Scientist: The target is a cold-shock protein from Acidimicrobiia, possibly just one domain of it: MQGVIKSYDPVTGDGVLVNEADLADIDLAADALEGSLFRMLRQGQRVQFDLDENGRATRLRLGSEVDMGTPEF

The starting nanobody, numbered sequentially along its chain, is: EVQLAESGGGLVEPGGSLRLSCAASGRTSNILYMGWGRQAPGKQRELVATIFNNGIILYVDSVKGRFTISRDNAKNTVYLQMNSLKPEDTAVYYCNAAINIRRGHIEDSWGQGTQVTVSS

Predicted structure:
Amino acid sequence: MQGVIKSYDPVTGDGVLVNEADLADIDLAADALEGSLFRMLRQGQRVQFDLDENGRATRLRLGSEVDMGTPEF
Amino acid sequence: EVQLAESGGGLVEPGGSLRLSCAASGRTSNILYMGWGRQAPGKQRELVATIFNNGIILYVDSVKGRFTISRDNAKNTVYLQMNSLKPEDTAVYYCNAAINIRRGHIEDSWGQGTQVTVSS
């Protein structure tokens, strides 16, 4: 799944992304950045993610740039 | 507080076009994205198009290829060009802005809405 980061608090790790499919907000899971290459998240950053059992976004990865620039990978 | 003023709605035949405008005023300095939602009778409001400050644009599949969102940054104004309109597009269209109010917290602001009716 892909989405765009709406908010991220680097102190608490709380955040929200906009799901690309339906433009709905999805909360970040507490472990969202575990094992990822992300040091932090920025508003407007495109990411890939999975849903955890509670419907929150986890396993965040760099997203595909369809309308903008190149991915960092 | 951010105020959103929509315009451009109306009655149009199937296959026709309309262009919606939304001007943001008030405390606009922290707007992160603007977009458009719509609410058809008996349905939940749904976002259909969003344009982020960094230029990322998202559409729901039902409007891809027919609707185009654009922005005039100098005026804090977004536009929705709606082509190939279908009766299913009939709804009240609302402008939306996401605003960073404090410490990474986002507040959504919504306009009063403009009616779009697609009918013969």
């Amino acid at each position: 799944m892909q989405g765009v980061i709406k908010s991220y608090d680097p102190v608490t790790g709380d955040g929200v992304l906009v799901n690309e499919a339906d433009l709905a907000d999805i909360d970040l899971a507490a472990d969202a950045l575990e094992g990822s290459l992300f040091r932090m998240l920025r508003q407007g950053q495109r990411v890939q993610f999975d849903l955890d059992e509670n419907g929150r976004a986890t396993r965040l990865r760099l997203g595909s740039e369809v309308d903008m620039g190149t991915p960092e990978f | 507080e951010v105020q959103l003023a929509e315009s451009g709605g109306g009655l149009v035949e199937p296959g026709g076009s309309l262009r919606l405008s939304c001007a943001a005023s008030g405390r606009t300095s922290n707007i992160l994205y603007m977009g458009w939602g719509r609410q058809a009778p008996g349905k939940q409001r749904e976002l259909v198009a969003t344009i982020f400050n960094n230029g990322i644009i998202l559409y729901v599949d039902s409007v891809k290829g027919r609707f185009t969102i654009s922005r005039d940054n100098a005026k804090n104004t977004v536009y929705l060009q709606m082509n190939s309109l279908k009766p299913e597009d009939t709804a009240v269209y609302y402008c939306n802005a996401a605003i960073n109010i404090r410490r990474g917290h986002i507040e959504d602001s919504w306009g009063q809405g403009t009616q779009v009716t697609v009918s013969s």

Colleague: Every structure and binding outcome here comes from prediction, not measurement.

Scientist: I'm tempted to drop Leu32→Ile/Phe52→Asp. In the nanobody, Leu32 of CDR1 rests on target Gln43, and Phe52 of CDR2 on target Val4. Would I miss a better binder?

Colleague: No, predicted binding falls sharply, and no reliable pose emerges. Putting a charge against hydrophobic Val4 is the likelier culprit, though the mutations aren't separated. The starting design remains the current lead.

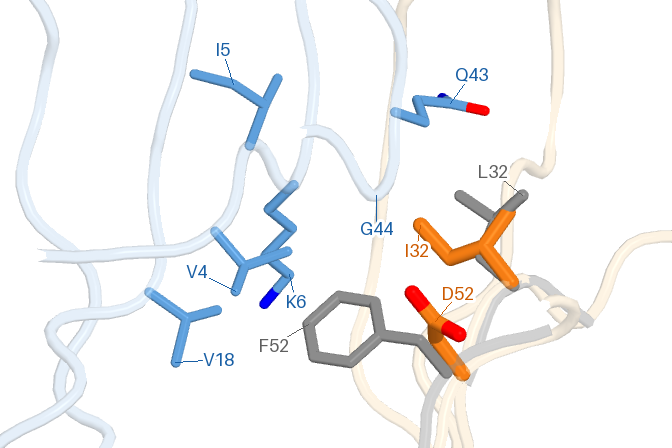
Leu32→Ile/Phe52→Asp is laid onto the earlier pose near Val4, Val18 and Gln43, with old side chains gray, new ones orange and target residues blue. Only one of the repeated predictions is pictured each time, with dashes for its possible hydrogen bonds; the text goes by what most predictions agree on, which may be fewer bonds.

Scientist: Ile106 in CDR3 lies against target Lys6 and Ser7. Predict the effect of Ile106→Val on complex formation.

Colleague: It is predicted to be strongly favoured, making this the current lead. Valine keeps those contacts, and the nanobody's Tyr33 now reaches target Val18. Losing a methyl group may let the surfaces settle closer.

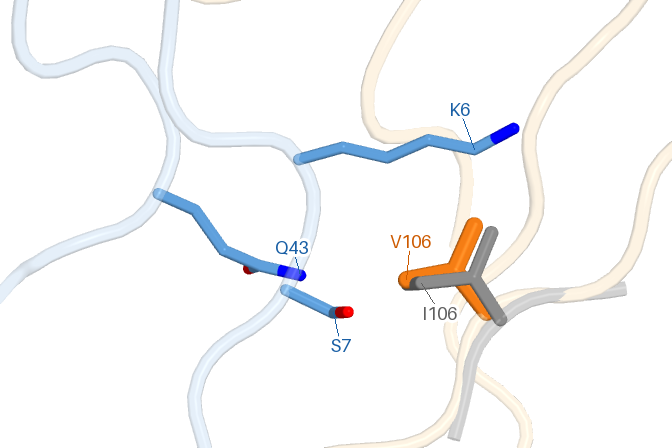
Ile106→Val is shown with target Lys6, Ser7 and Gln43.

Scientist: Leu32 now touches target Lys6 and Gln43, while Phe52 covers Val4 and Val18. Is binding impaired by Leu32→Ala/Phe52→Gln?

Colleague: Yes, severely in the prediction, with no dependable pose. Alanine shortens one side chain and glutamine puts a polar amide against the target's valines. Either could remove needed hydrophobic packing.

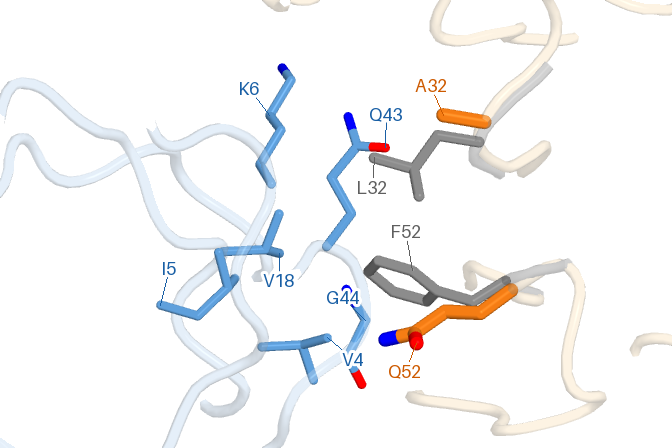
Leu32→Ala/Phe52→Gln is overlaid on the earlier pose beside target Val4, Lys6, Val18 and Gln43.

Scientist: Is Arg103→Pro favourable? That CDR3 arginine only grazes target Asp9 and Val11.

Colleague: It's predicted to be neutral, so the current lead stands. Proline makes no lasting target contact, which suggests the arginine contributes little here.

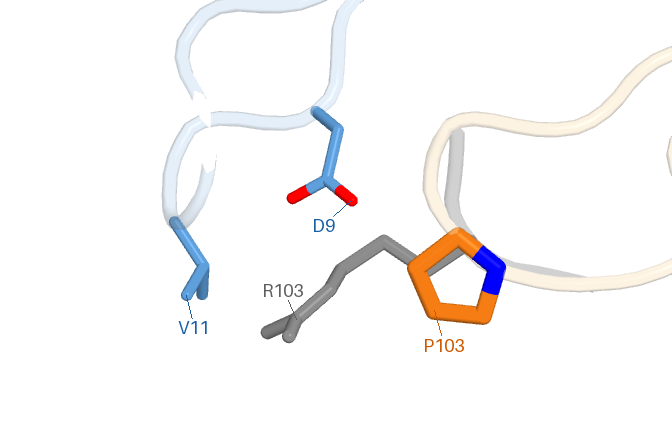
Arg103→Pro appears near target Asp9 and Val11.

Scientist: Would skipping Leu32→Val/Ile101→Val cost me a better binder? Leu32 meets target Lys6 and Gln43, and Ile101 in CDR3 has no consistent target contact.

Colleague: Yes, keep it. It's predicted to bind better and becomes the current lead. Val32 retains Gln43 but leaves Lys6, Val101 makes no steady contact either, and the nanobody's Ile56 slips off target Val4. These contacts don't explain the gain, and neither mutation can be credited alone.

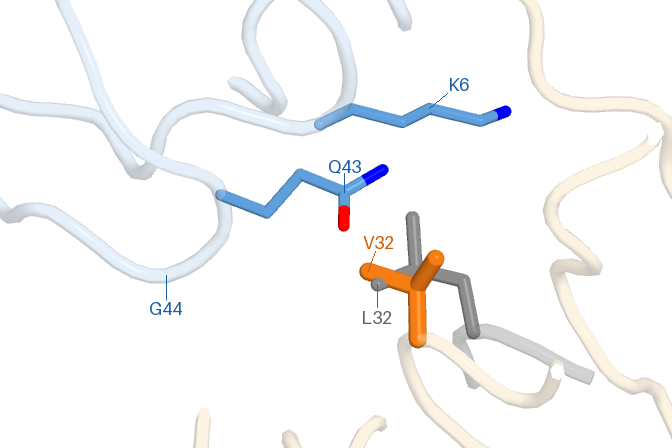
Leu32→Val is shown beside target Lys6, Gln43 and Gly44.

Scientist: Ala98 in CDR3 just brushes target Lys6. What does Ala98→Gln do to complex formation?

Colleague: It is predicted to be strongly disfavoured. Glutamine packs on Lys6 and hydrogen-bonds to it and to target Asp25. However, the nanobody's Tyr33 loses Val18, its Thr50 loses Leu23, and its Asn100 switches its hydrogen bond from Gln43 to Ser7. The longer side chain probably shifts the fit at a cost the new bonds can't repay.

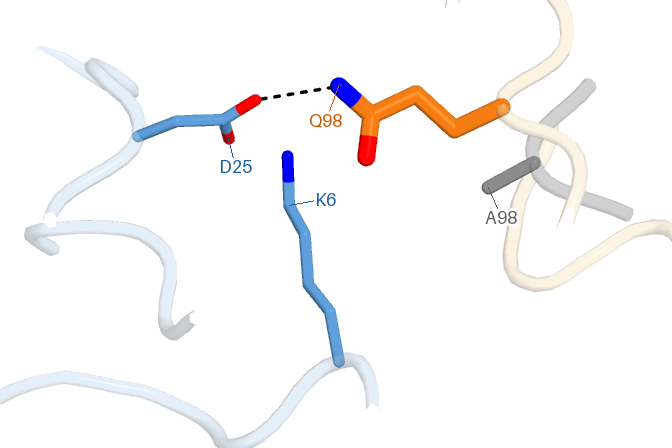
Ala98→Gln is drawn with target Lys6 and Asp25.

Scientist: Does Arg103→Glu impair binding? The arginine still sits at the fringe of target Asp9 and Val11.

Colleague: No, predicted binding is preserved, and the current lead is unchanged. Glutamate only skims Asp9 and Pro10. Tolerating a charge reversal suggests this position is largely exposed to solvent.

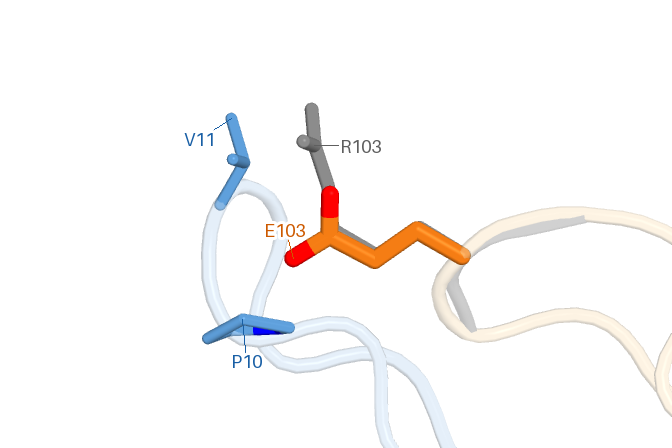
Arg103→Glu is shown near target Pro10 and Val11.

Scientist: Would Ala98→Gly be favourable, removing the methyl group that lightly touches target Lys6?

Colleague: No, it's predicted to be very unfavourable. Glycine has no steady contact, the nanobody's Val106 loses Lys6, and Tyr33 and Thr50 again lose target Val18 and Leu23. Alanine may be small enough to fit while restraining the loop better than flexible glycine.

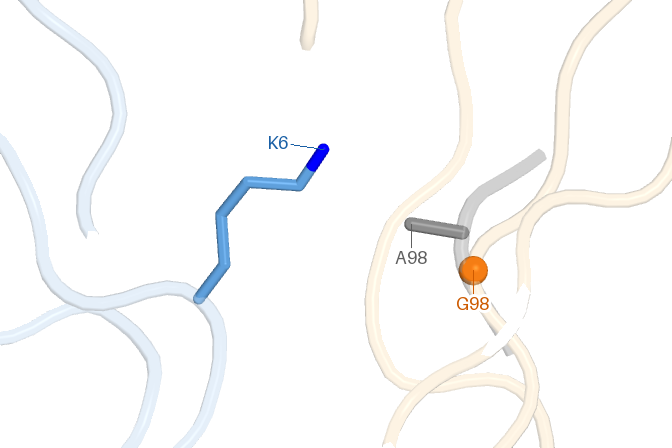
Ala98→Gly is drawn beside target Lys6.

Scientist: I'm inclined to leave out Leu58→Lys. This CDR2 leucine sits among target Val4, Val18, Glu20 and Leu23. Would I be passing up an improvement?

Colleague: No, predicted binding declines steeply, and the model finds no convincing pose. Although Glu20 offers an opposite charge, the site is mostly hydrophobic, and burying lysine there is probably costly.

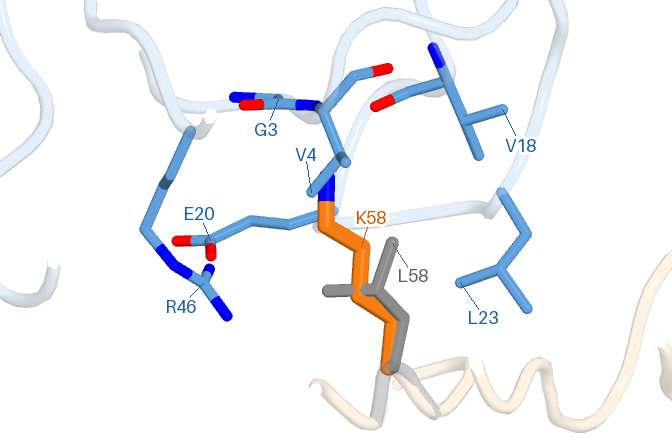
Leu58→Lys is placed on the earlier pose among target Val4, Val18, Glu20 and Leu23.

Scientist: In CDR3, Gly104 skims target Ser7, Tyr8 and Asp9, and Val106 rests on Lys6 and Ser7. What do you predict for Gly104→Leu/Val106→Thr?

Colleague: Complex formation is predicted to be disfavoured. Leu104 packs against Tyr8 and Asp9, while Thr106 keeps Lys6 but loses Ser7. The loop may need glycine's flexibility, or threonine's hydroxyl may suit the site less than valine's methyl. This pair can't tell us which.

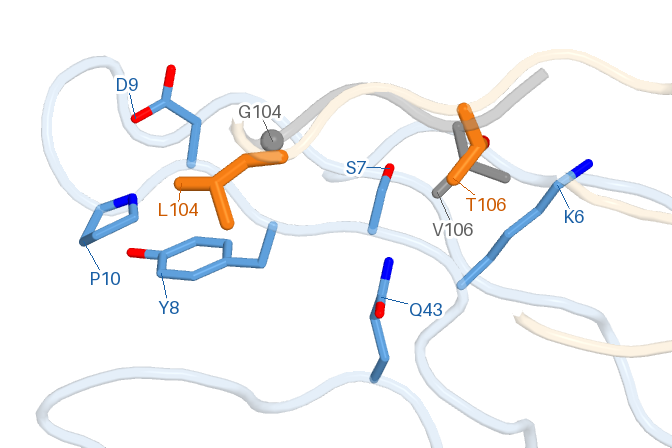
Gly104→Leu/Val106→Thr is shown along target Lys6, Ser7, Tyr8 and Asp9.

Scientist: Is binding impaired by Tyr33→Arg/Phe52→Ser? Tyr33 in CDR1 hydrogen-bonds to target Lys6 and packs against it and Val18. Phe52 contacts Val4, Val18 and Gly44.

Colleague: Yes, the predicted loss is large, and no trustworthy pose remains. Both aromatic rings leave the target's hydrophobic strand surface, and arginine would bring positive charge near Lys6. Either change could be responsible.

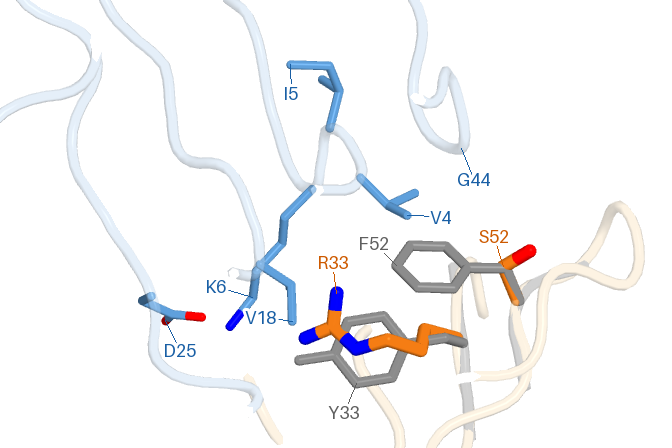
Tyr33→Arg/Phe52→Ser is superimposed on the earlier pose near target Val4, Lys6, Val18 and Gly44.

Scientist: Tyr59 in CDR2 makes only glancing contact with target Glu20, Ala21 and Leu23. Is Tyr59→Trp a favourable change?

Colleague: No, it's predicted to be unfavourable. Tryptophan still only grazes Glu20 and Leu23, and the nanobody's Thr50 loses Leu23. The larger ring seems to disturb its neighbours without adding useful packing.

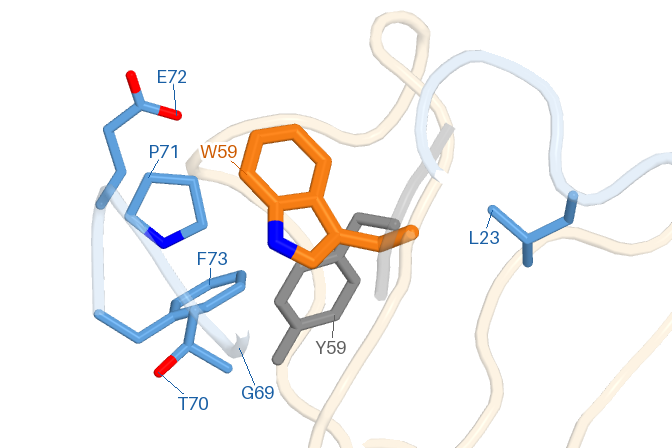
Tyr59→Trp is shown with target Leu23 and the stretch from Gly69 to Phe73.

Scientist: Suppose I drop Leu58→Phe, which replaces the leucine nestled against target Val4, Val18, Glu20 and Leu23. Do I miss a better binder?

Colleague: No, it's predicted to bind far worse. Phenylalanine keeps those partners and adds target Gly3 and Arg46, so the contacts alone don't explain it. Taken with the lysine variant, this suggests the site needs leucine's size and shape as well as its hydrophobicity.

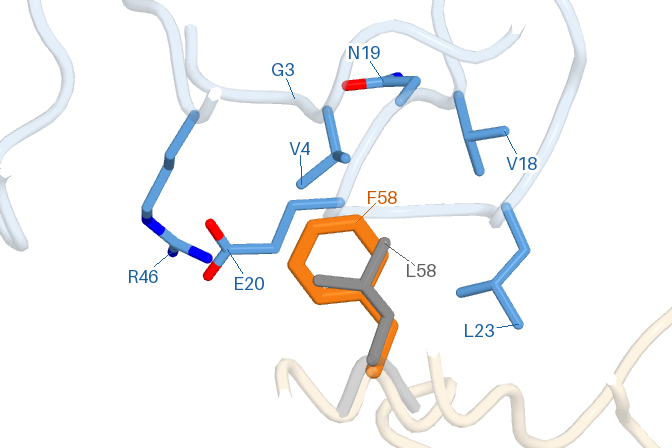
Leu58→Phe is drawn among target Gly3, Val4, Val18, Glu20, Leu23 and Arg46.

Scientist: Predict the outcome of Ile56→Val/Ala98→Asp. Ile56 in CDR2 lightly touches target Val4, Gly44 and Arg46, and Ala98 grazes Lys6.

Colleague: Complex formation is predicted to be disfavoured. Val56 packs on Val4, and Asp98 forms a salt bridge with Lys6 but lies near the target's negative Asp25. The nanobody's Asp108 loses its own bridge to Lys6, Tyr33 loses Val18, and Val106 loses Ser7. I suspect Asp98, which seems merely to displace an existing bridge, though Val56 isn't cleared.

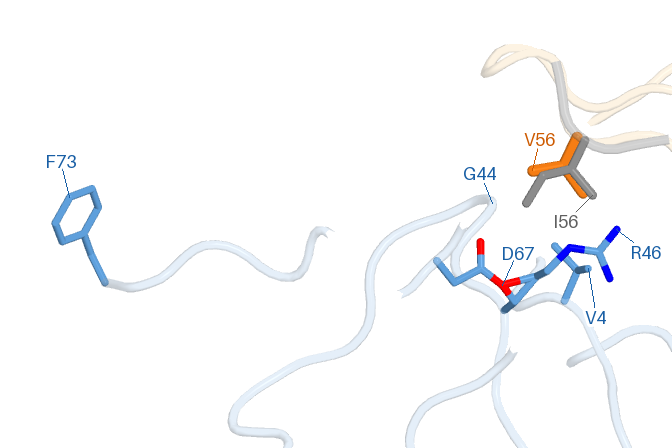
Ile56→Val is shown near target Val4, Gly44 and Arg46.

Scientist: Phe52 lies over target Val4, Val18 and Gly44. Does Phe52→Trp impair binding?

Colleague: Not at all. Predicted binding is enhanced, and this becomes the current lead. Tryptophan keeps those contacts and extends to target Ile5 and Lys6. The nanobody's Ile56 regains Val4, although Thr50 loses Leu23. The broader ring probably covers this strand surface more completely.

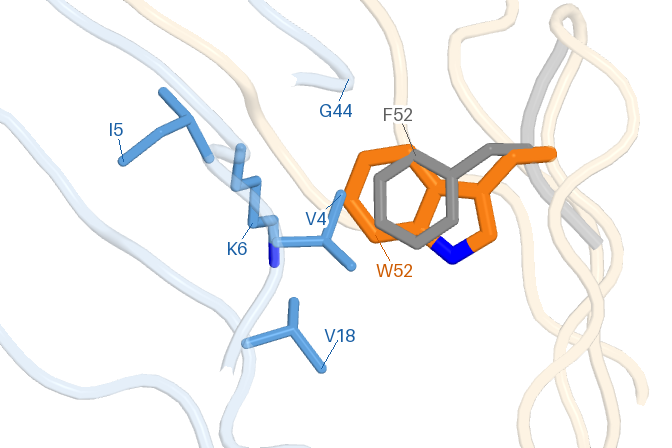
Phe52→Trp is drawn against target Val4, Ile5, Lys6, Val18 and Gly44.

Scientist: Is Met34→Leu/Trp52→Phe favourable? Met34 in CDR1 has no regular target contact, while Trp52 spans target Val4, Ile5, Lys6, Val18 and Gly44.

Colleague: No, the prediction is unfavourable. Phenylalanine gives up Ile5 and Lys6, Ile56 loses target Val4, and Leu34 makes no steady contact. That fits undoing the tryptophan's benefit, though Leu34's own effect is unknown.

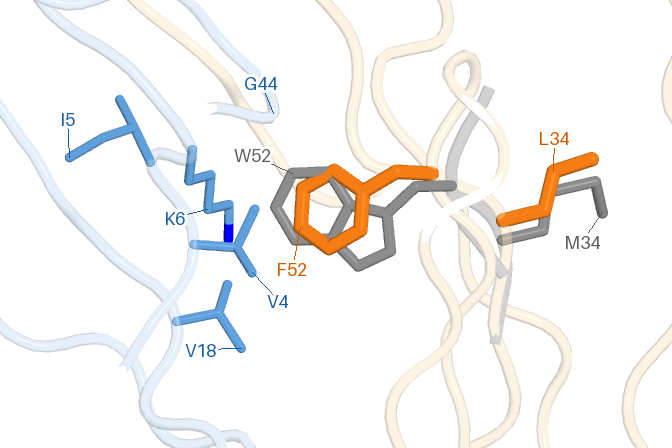
Met34→Leu/Trp52→Phe is shown with target Val4, Ile5, Lys6, Val18 and Gly44.

Scientist: I'm tempted to drop Tyr33→Ile/Tyr59→Trp. Tyr33 hydrogen-bonds to target Lys6 and packs on it and Val18, while Tyr59 skims Glu20 and Leu23. Would I lose a better binder?

Colleague: No, predicted binding declines. Ile33 still touches Lys6 but lacks the hydrogen bond and the reach to Val18, and Trp59 stays peripheral. Tyr59→Trp was unfavourable alone in an earlier lead, so Ile33 can't take all the blame.

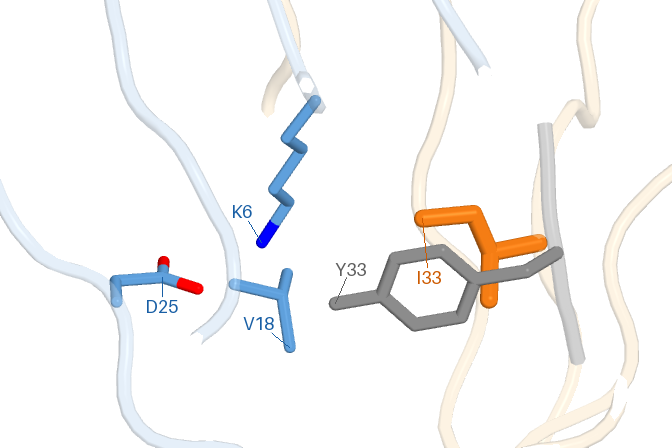
Tyr33→Ile appears beside target Lys6, Val18 and Asp25.

Scientist: In the current lead, Arg103 forms a salt bridge with target Asp9. How does Arg103→Ser affect complex formation?

Colleague: It's predicted to leave it about the same, so the current lead stays. Serine makes no lasting contact. An exposed salt bridge competes with water and often adds little, which would fit the tolerance of proline and glutamate too.

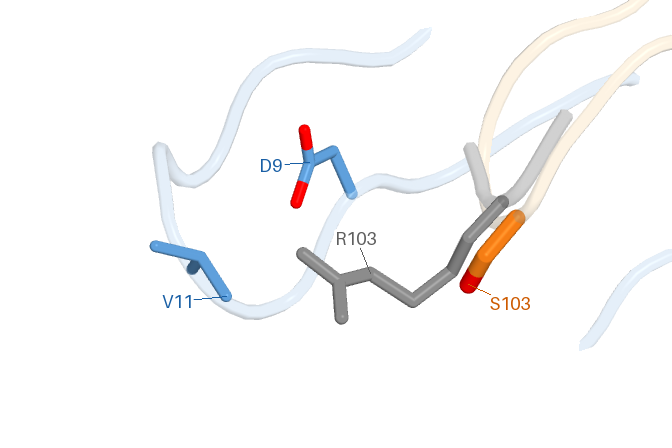
Arg103→Ser is shown near target Asp9 and Val11.

Scientist: Is binding impaired by Val32→Leu/Ile99→Val? Val32 rests on target Gln43, and Ile99 in CDR3 has no stable target contact.

Colleague: No, it's predicted to be preserved, with no reason to replace the current lead. Leu32 touches Lys6 as well as Gln43, and Val99 makes no steady contact. Position 32 seems to accept either hydrophobic residue, unless the two mutations offset each other.

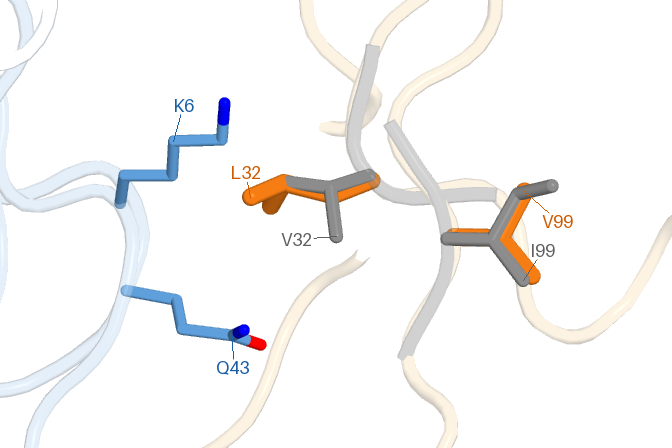
Val32→Leu/Ile99→Val is shown with target Lys6 and Gln43.

Scientist: Which design comes out best overall?

Colleague: The one carrying Leu32→Val/Phe52→Trp/Ile101→Val/Ile106→Val. It's predicted to bind far better than the start, with a confidently modelled interface. Its sequence is: EVQLAESGGGLVEPGGSLRLSCAASGRTSNIVYMGWGRQAPGKQRELVATIWNNGIILYVDSVKGRFTISRDNAKNTVYLQMNSLKPEDTAVYYCNAAINVRRGHVEDSWGQGTQVTVSS

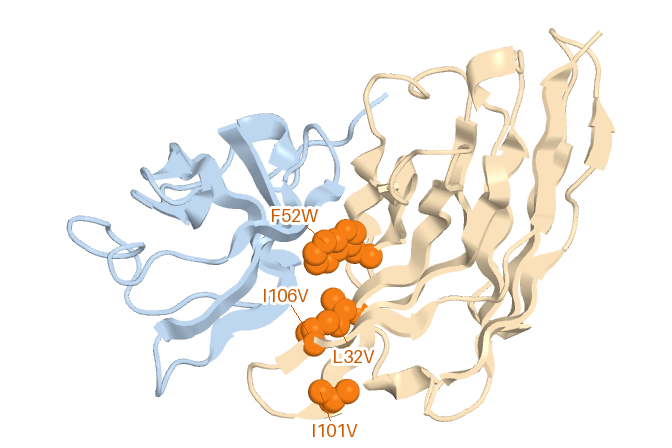
The final complex shows the target in pale blue and the nanobody in pale orange, with side chains that differ from the start as orange spheres.

Scientist: What does this target want from a binder?

Colleague: The predictions favour aromatic cover over the target's strand surface at Val4, Ile5, Lys6 and Val18. Tryptophan does best at nanobody position 52, with Tyr33 alongside it hydrogen-bonding to Lys6. That lysine also meets a compact Val106 and forms a salt bridge with Asp108.

Around this centre, target Leu23 takes hydrophobic packing from the nanobody's Leu58 and framework Leu47 and Val60. Target Gln43 meets an aliphatic residue at 32 and a hydrogen bond from Asn100, while Asn54 bonds to the backbone of target Gly44. Position 103 tolerates very different side chains.

The predictions favour keeping alanine at 98, leucine at 58 and tyrosine at 59. They argue against charge or an aromatic ring at 58, and probably against polar residues at 52, though those only appear in paired mutations. Extra hydrogen bonds or contacts don't appear to pay when they unsettle the existing fit.